Designing a nanobody against a BglG family transcription antiterminator

The target is a BglG family transcription antiterminator from Bacilli: MGTAQLLLLKLKNQFPNELNILGTTEYYELKKQPLYDIDFVISTIPIPEKLPVPVIQISTLLGNQDVSKIEKLVHHDFEIIENYMRKSFTYLKRDFSSKEEVIYFLGDRLMEDGIVNSNFIHSVLERENYSPTSFGNLVAIPHPMDPQVNDTFWSIVTLKQPIQWDDKPVQFICLLNVSKQNQMEESKPMYDVLMKLLDNRRIIHRLLQCETYEELKKVLRSL

The starting nanobody, numbered sequentially like the target, is: QVQLQESGGGLVQPGGSLRLSCSASGSISNFDAMGWYRQALGKQRELVANIYDNGKEYYIDSVKGRFTISRDNAKNMVYLQMNSLKPEDTAVYFCNALKWLDPLNILPESYWGQGTQVTVSS

Co-folded model of the target and the binder:
């Protein structure tokens, strides 16, 4: 029991903001534990059973390789987000008054770079007409009716003040530029990360305070 | 797998009218949108109109006020009433059925008919 408490203290010291440690358990009691709200299990022994969550085996000493294993897992969502981010298509603290202004601004920037044609803006507006992409938490994720680009990436806008996006206030906008070659299984990681972002009120509040692209990336590392 | 078959195309004088029909081999109530697209010779296929499962309609600016899309779920039919036809409306018209694969409506799956020719000339 002293060894488990020492390792717990080491983990809390090493990952004070990245881990929410819910508890410790003995090996033979593990299968009695509900794992519904657990993201993963850290163990100092082999666990031969298949669990419904990932298991990370580390040493009792928490060496550099052990720290690296944990860092990769806790930052997995940021690695996905970073692949979609583009500094040149990120616009912070902007002053727009309507969803149409935002959509035209972003579409014009993409057209200027030859990434899309004028049908893109119309397709995004049509998609909004069907059902607004304001999903709550001050977030909108506008996108066209069908994929229109060669590589998947995001155009990001934060606003100085929220605007009314149909029936909901919006201040964080993520325009989804989805590849024409994209298939459902290739898009699932993006979809899963977007859902986590939509549900994280604290992260959205912090993103809205960012004034630089590097600040934005730093906040997203804590997702 | 739904199959879509268009009918009602033809030759018409400027200012005339045509009504296009799209027959589906299965229930059109299973789709999030039904629509009409057109492709003029040497041009890319473009949207004309959509009708959604929530009853909303969408039209491109060049046909607003002249074209009306409608659907009959019981008969599995979609219609496009085209009035005040102009030579620039000349194209092959395609019926489309659309279903989104994900809950955020990001990833569509589309089904297409074979097309019907509309020619507007004096």
């Amino acid at each position: 029991m002293g060894t488990a408490q020492l390792l717990l203290l080491k983990l809390k010291n090493q990952f004070p903001n990245e881990l929410n440690i819910l508890g410790t358990t003995e090996y033979y009691e593990l299968k009695k534990q509900p794992l519904y709200d657990i993201d993963f299990v850290i163990s100092t022994i082999p666990i031969p059973e298949k669990l419904p969550v990932p298991v990370i085996q580390i040493s009792t000493l928490l060496g550099n390789q052990d720290v690296s294993k944990i860092e990769k897992l806790v930052h997995h969502d940021f690695e996905i987000i970073e692949n979609y981010m583009r500094k040149s298509f990120t616009y912070l603290k902007r002053d727009f008054s309507s969803k149409e202004e935002v959509i035209y601004f972003l579409g014009d920037r993409l057209m200027e770079d030859g990434i899309v044609n004028s049908n893109f803006i119309h397709s995004v507006l049509e998609r909004e007409n069907y059902s607004p992409t304001s999903f709550g938490n001050l977030v909108a994720i506008p996108h066209p009716m069908d994929p229109q680009v060669n590589d998947t990436f995001w155009s990001i806008v934060t606003l100085k003040q929220p605007i009314q996006w149909d029936d909901k206030p919006v201040q964080f906008i993520c325009l989804l530029n989805v590849s024409k070659q994209n298939q459902m299984e290739e898009s699932k990681p993006m979809y899963d990360v977007l859902m986590k972002l939509l549900d994280n009120r604290r992260i959205i509040h912090r993103l809205l305070q960012c004034e630089t692209y590097e600040e934005l990336k730093k906040v997203l590392r804590s997702l | 797998q739904v199959q879509l078959q268009e009918s009602g195309g033809g030759l018409v004088q400027p200012g005339g009218s045509l009504r296009l029909s799209c027959s589906a081999s299965g229930s059109i109530s299973n789709f999030d949108a039904m629509g009409w697209y057109r492709q003029a010779l040497g041009k890319q296929r473009e949207l004309v109109a959509n009708i959604y499962d929530n009853g909303k309609e969408y039209y491109i600016d060049s046909v607003k006020g002249r074209f009306t899309i409608s659907r009959d779920n019981a008969k599995n039919m979609v219609y496009l009433q085209m009035n005040s036809l102009k030579p620039e409306d000349t194209a092959v018209y395609f019926c489309n059925a659309l279903k989104w694969l994900d809950p955020l409506n990001i990833l569509p799956e589309s089904y297409w008919g074979q097309g019907t020719q509309v020619t507007v000339s004096s």

All structures and binding effects here come from computation rather than measurement.

The nanobody's N54 and K56 hydrogen-bond to the target backbone at Y130 and N129, while its N105 backbone bonds to target R127 and H143. Do N54->S, K56->R and N105->W together hurt binding? Yes, predicted binding suffers badly. No reliable bound arrangement emerges, so contacts cannot tell us which substitution is responsible.

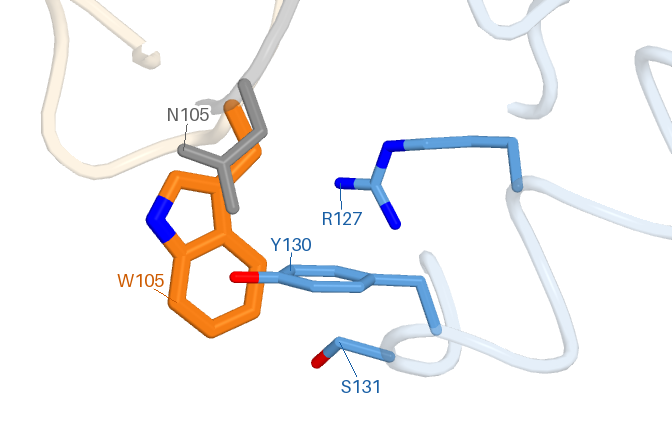
N105->W is shown near target R127, Y130 and S131, with the old side chain gray, the new one orange and target residues blue. The close-ups each come from a single predicted structure, whose polar contacts are dashed; the description keeps to bonds found in a majority of the models.

Binder D32 and E57 only graze target Y130 and N129. With D32->P and E57->D, is binding stronger or weaker? Weaker, by prediction. P32 rests against Y130, but D57 has no stable partner and binder P108 leaves target D146 and P147. Proline may disturb the neighboring loops.

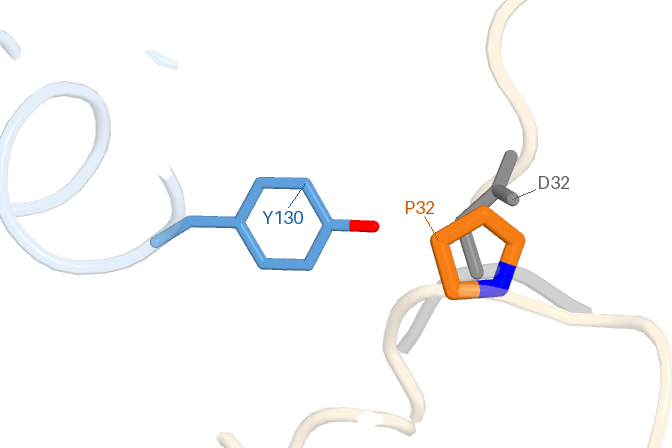
D32->P is shown beside target Y130.

Binder Y52 hydrogen-bonds to target E126 and lies against Y130, while binder P108 meets D146 and P147. Do Y52->L and P108->A make a better binder? No, it is predicted to be much worse. L52 hardly reaches Y130, A108 loses contact, and the nanobody shifts, shedding hydrogen bonds from CDR2. The ring at 52 may help position that loop.

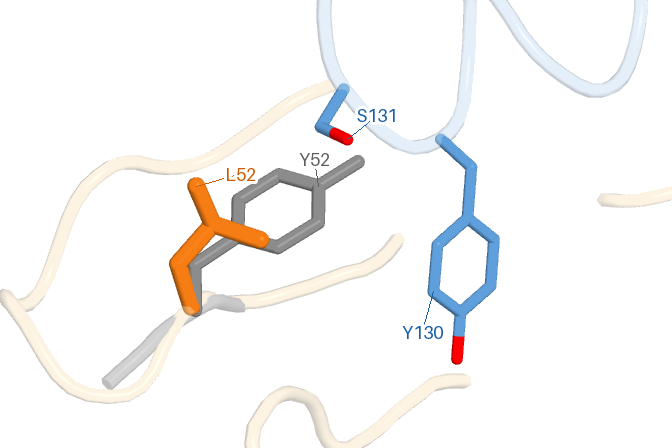
Y52->L is shown near target Y130 and S131, with the old binder overlaid on the new pose.

Take Y52 again, along with L98 in CDR3, which just brushes target M145. Do Y52->F and L98->K reduce binding? No, predicted binding increases, and this candidate becomes the parent sequence. F52 gives up the hydrogen bond but nestles against target E126, Y130 and M145. K98 lies along M145 and forms a salt bridge with target D146. Both the retained ring and the charge pairing plausibly contribute.

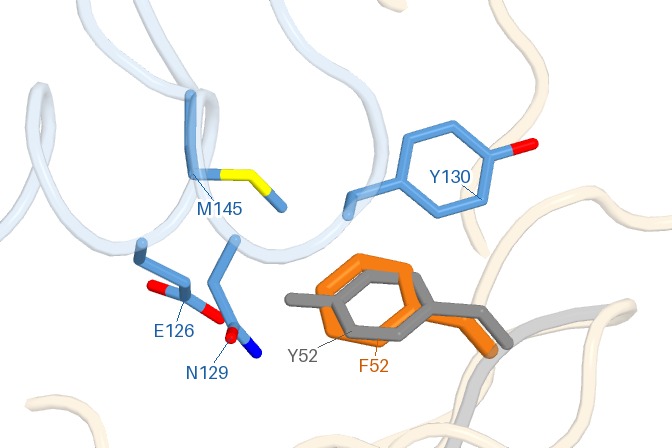
Y52->F is shown among target E126, N129, Y130 and M145.

Binder E57 skims target N129, and binder Y58 leans on E126. Would E57->Q with Y58->R hurt? Yes, predicted binding falls sharply. Q57 still skims N129, and R58 touches target L125 and E126 without forming a salt bridge. These small changes do not explain so large a loss.

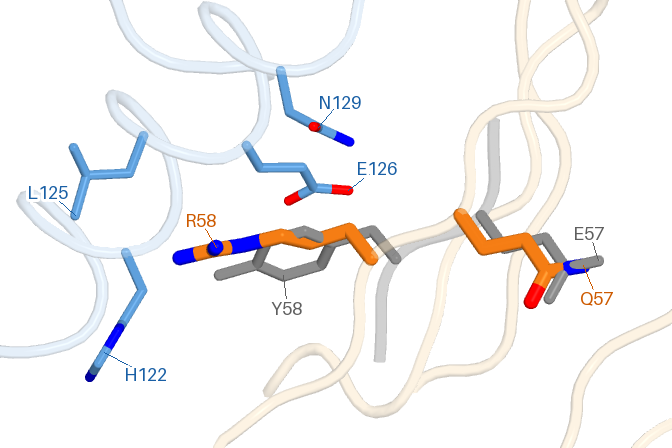
Y58->R and E57->Q are shown near target H122, L125, E126 and N129.

Binder D32 hardly reaches Y130, and N105 holds target R127 and H143 through its backbone. Which word fits D32->V with N105->I, stronger or weaker? Weaker, in the prediction. The backbone bonds survive and both new side chains meet Y130, with I105 also against R127. Binder W100 loses those same two partners, suggesting that the newcomers displace it.

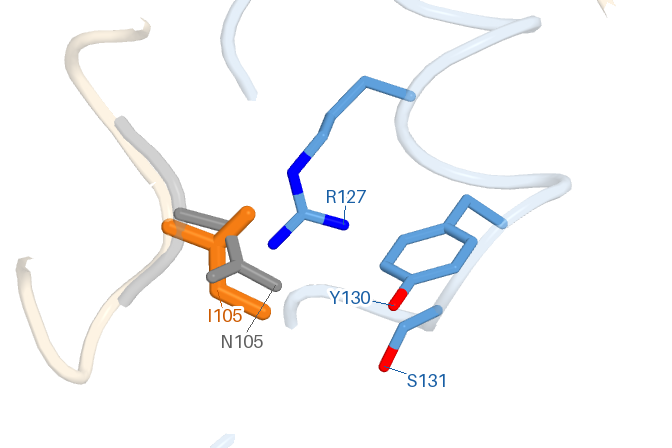
N105->I is shown beside target R127, Y130 and S131.

Now try Y58->K, where the ring rests on target E126, with N105->Q at those backbone bonds. Is this the better binder? No, it is predicted to be far worse. K58 still touches E126, and Q105 keeps its bonds and adds one to R127. The contacts offer no clear explanation.

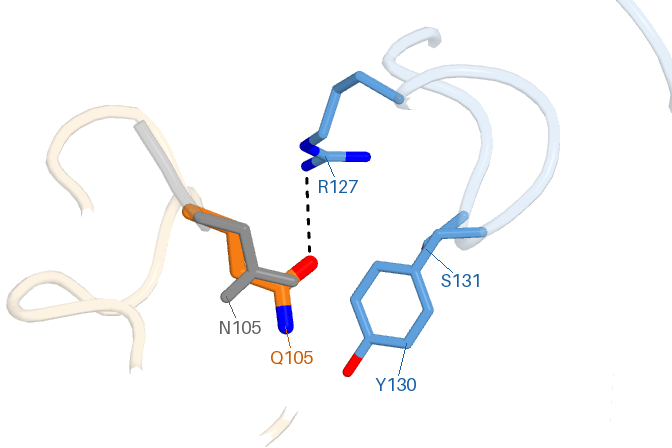
N105->Q is shown beside target R127, Y130 and S131.

In CDR3, W100 touches target R127, Y130 and M145, L107 touches M184, and P108 touches D146 and P147. Do W100->F, L107->F and P108->K reduce binding? No, they increase predicted binding, and all three join the parent sequence. F100 keeps Y130 and M145, while F107 spreads across target M184, S187 and Y191. K108 meets M145 and bonds to the target's P144 backbone, though it sits near the like charge of R127. The broader coverage by F107 may help, but no substitution can be credited alone.

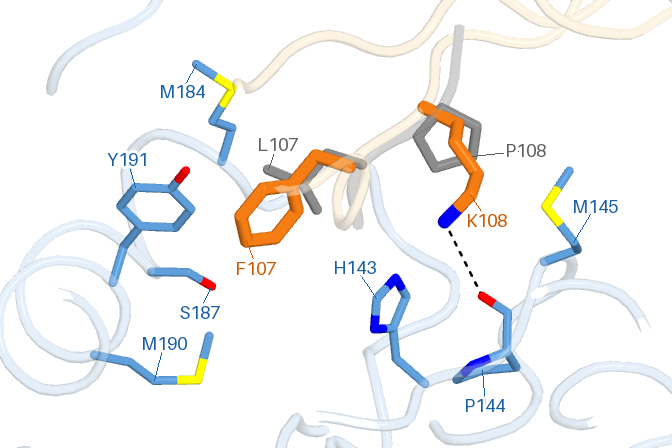
L107->F and P108->K are shown with target residues including P144, M145, M184, S187 and Y191.

Binder K56 bonds to the target's N129 backbone and touches Y130, while binder L101 grazes M184. Do K56->V and L101->V do harm? No, the predicted effect is essentially neutral, and the parent sequence stays. V56 rests on N129, and V101 remains peripheral. The lysine's hydrogen bond appears replaceable.

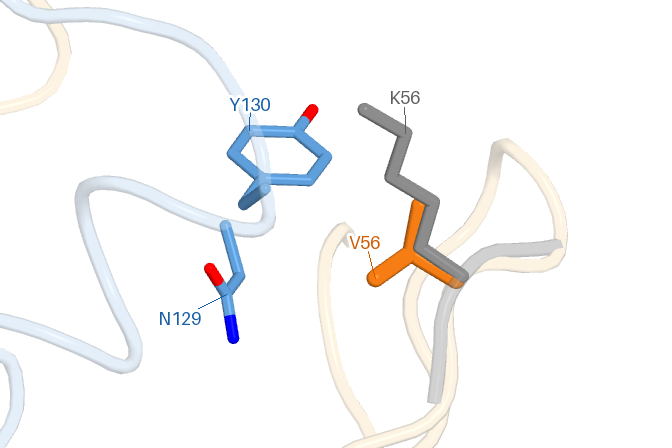
K56->V is shown beside target N129 and Y130.

Binder F100 covers target Y130 and M145, and binder L104 sits among target F135, Y191, M195 and L198. Is binding stronger or weaker after F100->V and L104->H? It is predicted to be weaker. V100 makes no lasting contact, and H104 meets F135, I141 and M195 but leaves Y191 and L198. Valine is probably too short, and histidine may be too polar for this greasy pocket.

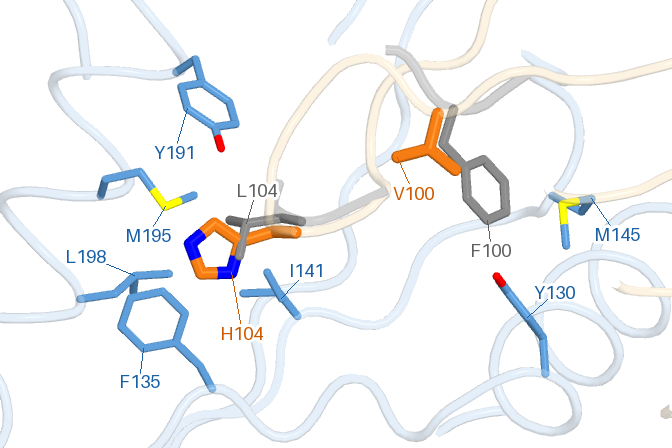
L104->H and F100->V are shown with target residues including Y130, F135, M145 and M195.

Binder Y58 bonds to the target's H122 backbone and touches E126 and N129, L104 occupies its pocket, and I106 meets target H143, L176 and Y191. Do Y58->F, L104->S and I106->P improve on the parent sequence? No, the prediction is much worse. F58 keeps only E126, S104 bonds to Y191 but loses R127 and L198, and P106 retains its neighbors and adds target V178. Removing the tyrosine hydroxyl and underfilling the pocket could both be costly.

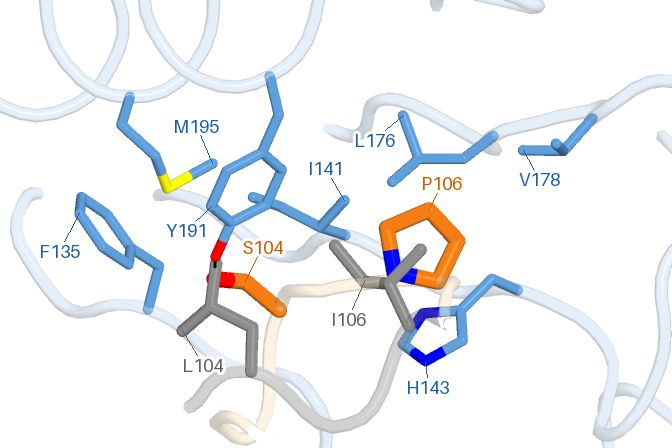
L104->S and I106->P are shown with target residues including F135, H143, L176 and Y191.

Binder N50 hydrogen-bonds to target E126, Y58 spans H122, E126 and N129, and F100 covers Y130 and M145. Do N50->Y, Y58->V and F100->M reduce binding? Yes, predicted binding drops greatly. Y50 trades E126 for M145, V58 retains only E126, and M100 only Y130. CDR2 seems to lose much of its hold on the helix carrying E126.

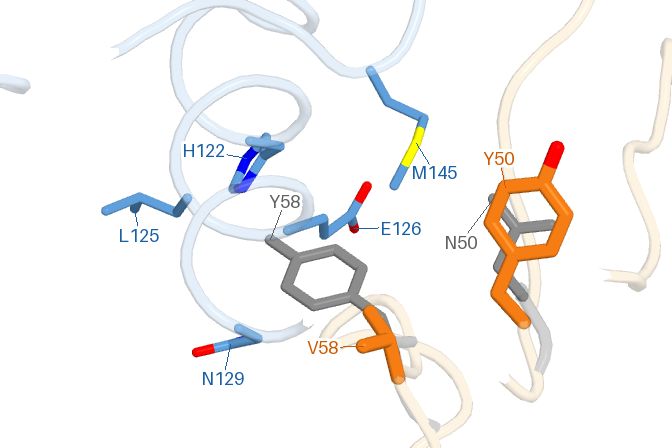
Y58->V and N50->Y are shown near target H122, L125, E126, N129 and M145.

The backbone of binder L104 bonds to target R127 and Y191, and F107 lies across M184, S187 and Y191. Would L104->P with F107->Y hurt? Yes, modelled binding suffers severely. P104 still reaches the pocket but makes neither backbone bond, and Y107 loses S187. Proline's constrained backbone, which lacks an amide hydrogen, may suit this site poorly.

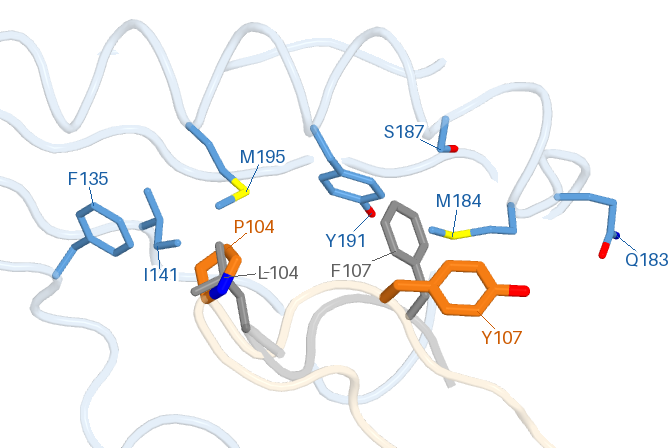
L104->P and F107->Y are shown with target residues including F135, M184, S187, Y191 and M195.

Binder D102 touches and hydrogen-bonds to target Y191, while F100 rests on Y130 and M145. What do you expect from F100->L with D102->Y, stronger or weaker? Far weaker, as computed. L100 keeps both partners, but Y102 finds no stable contact, and several CDR2 contacts disappear. Losing the bond to Y191 may matter, as may losing the ring at 100.

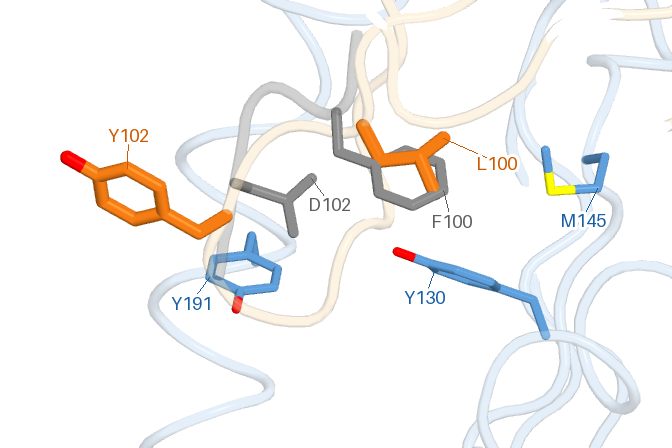
F100->L and D102->Y are shown near target Y130, M145 and Y191.

Consider binder F100 on target Y130 and M145, D102 on Y191, and L104 in the pocket. Do F100->S, D102->T and L104->F give a better binder? No, it is predicted to be much worse. T102 keeps a bond to Y191 and F104 occupies the pocket, but S100 loses contact and binder F107 leaves M184. The missing ring at 100 is a plausible cause, though the bulkier F104 could contribute.

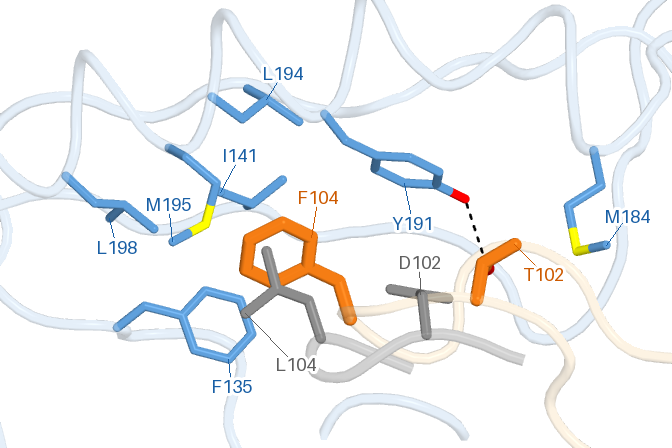
L104->F and D102->T are shown with target residues including F135, M184, Y191, M195 and L198.

The best predicted design carries Y52->F, L98->K, W100->F, L107->F and P108->K: QVQLQESGGGLVQPGGSLRLSCSASGSISNFDAMGWYRQALGKQRELVANIFDNGKEYYIDSVKGRFTISRDNAKNMVYLQMNSLKPEDTAVYFCNAKKFLDPLNIFKESYWGQGTQVTVSS

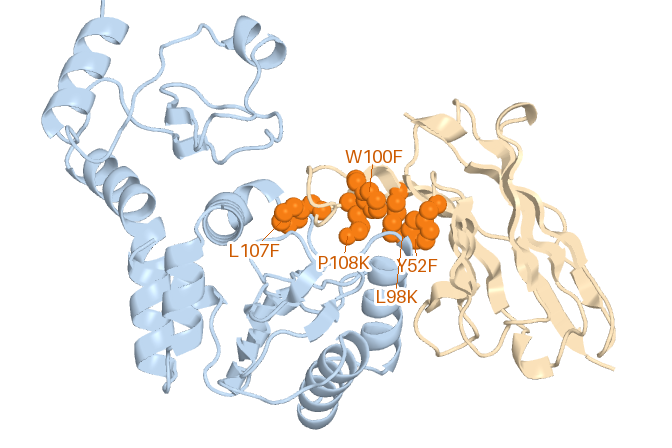
The final complex shows the target in pale blue and the binder in pale orange, with side chains that differ from the start as orange spheres.

What, then, does this target want? The predictions favor aromatic rings at binder positions 52 and 100 against target Y130 and M145, and phenylalanine at 107 across M184, S187 and Y191. They favor lysine at 98 paired with target D146, and accommodate another at 108 beside P144. Leucine at 104 suits the pocket around target F135 and M195, with the backbone of 104 and 105 bonding to R127, H143 and Y191. Binder N50, Y58 and D102 supply hydrogen bonds to target E126, H122 and Y191, respectively.

The predictions disfavor candidates that remove the rings at 52, 58 or 100, put a polar residue or proline at 104, or enlarge N105, while 56 and 101 tolerate valine. Because the substitutions always come in groups, each preference remains an inference.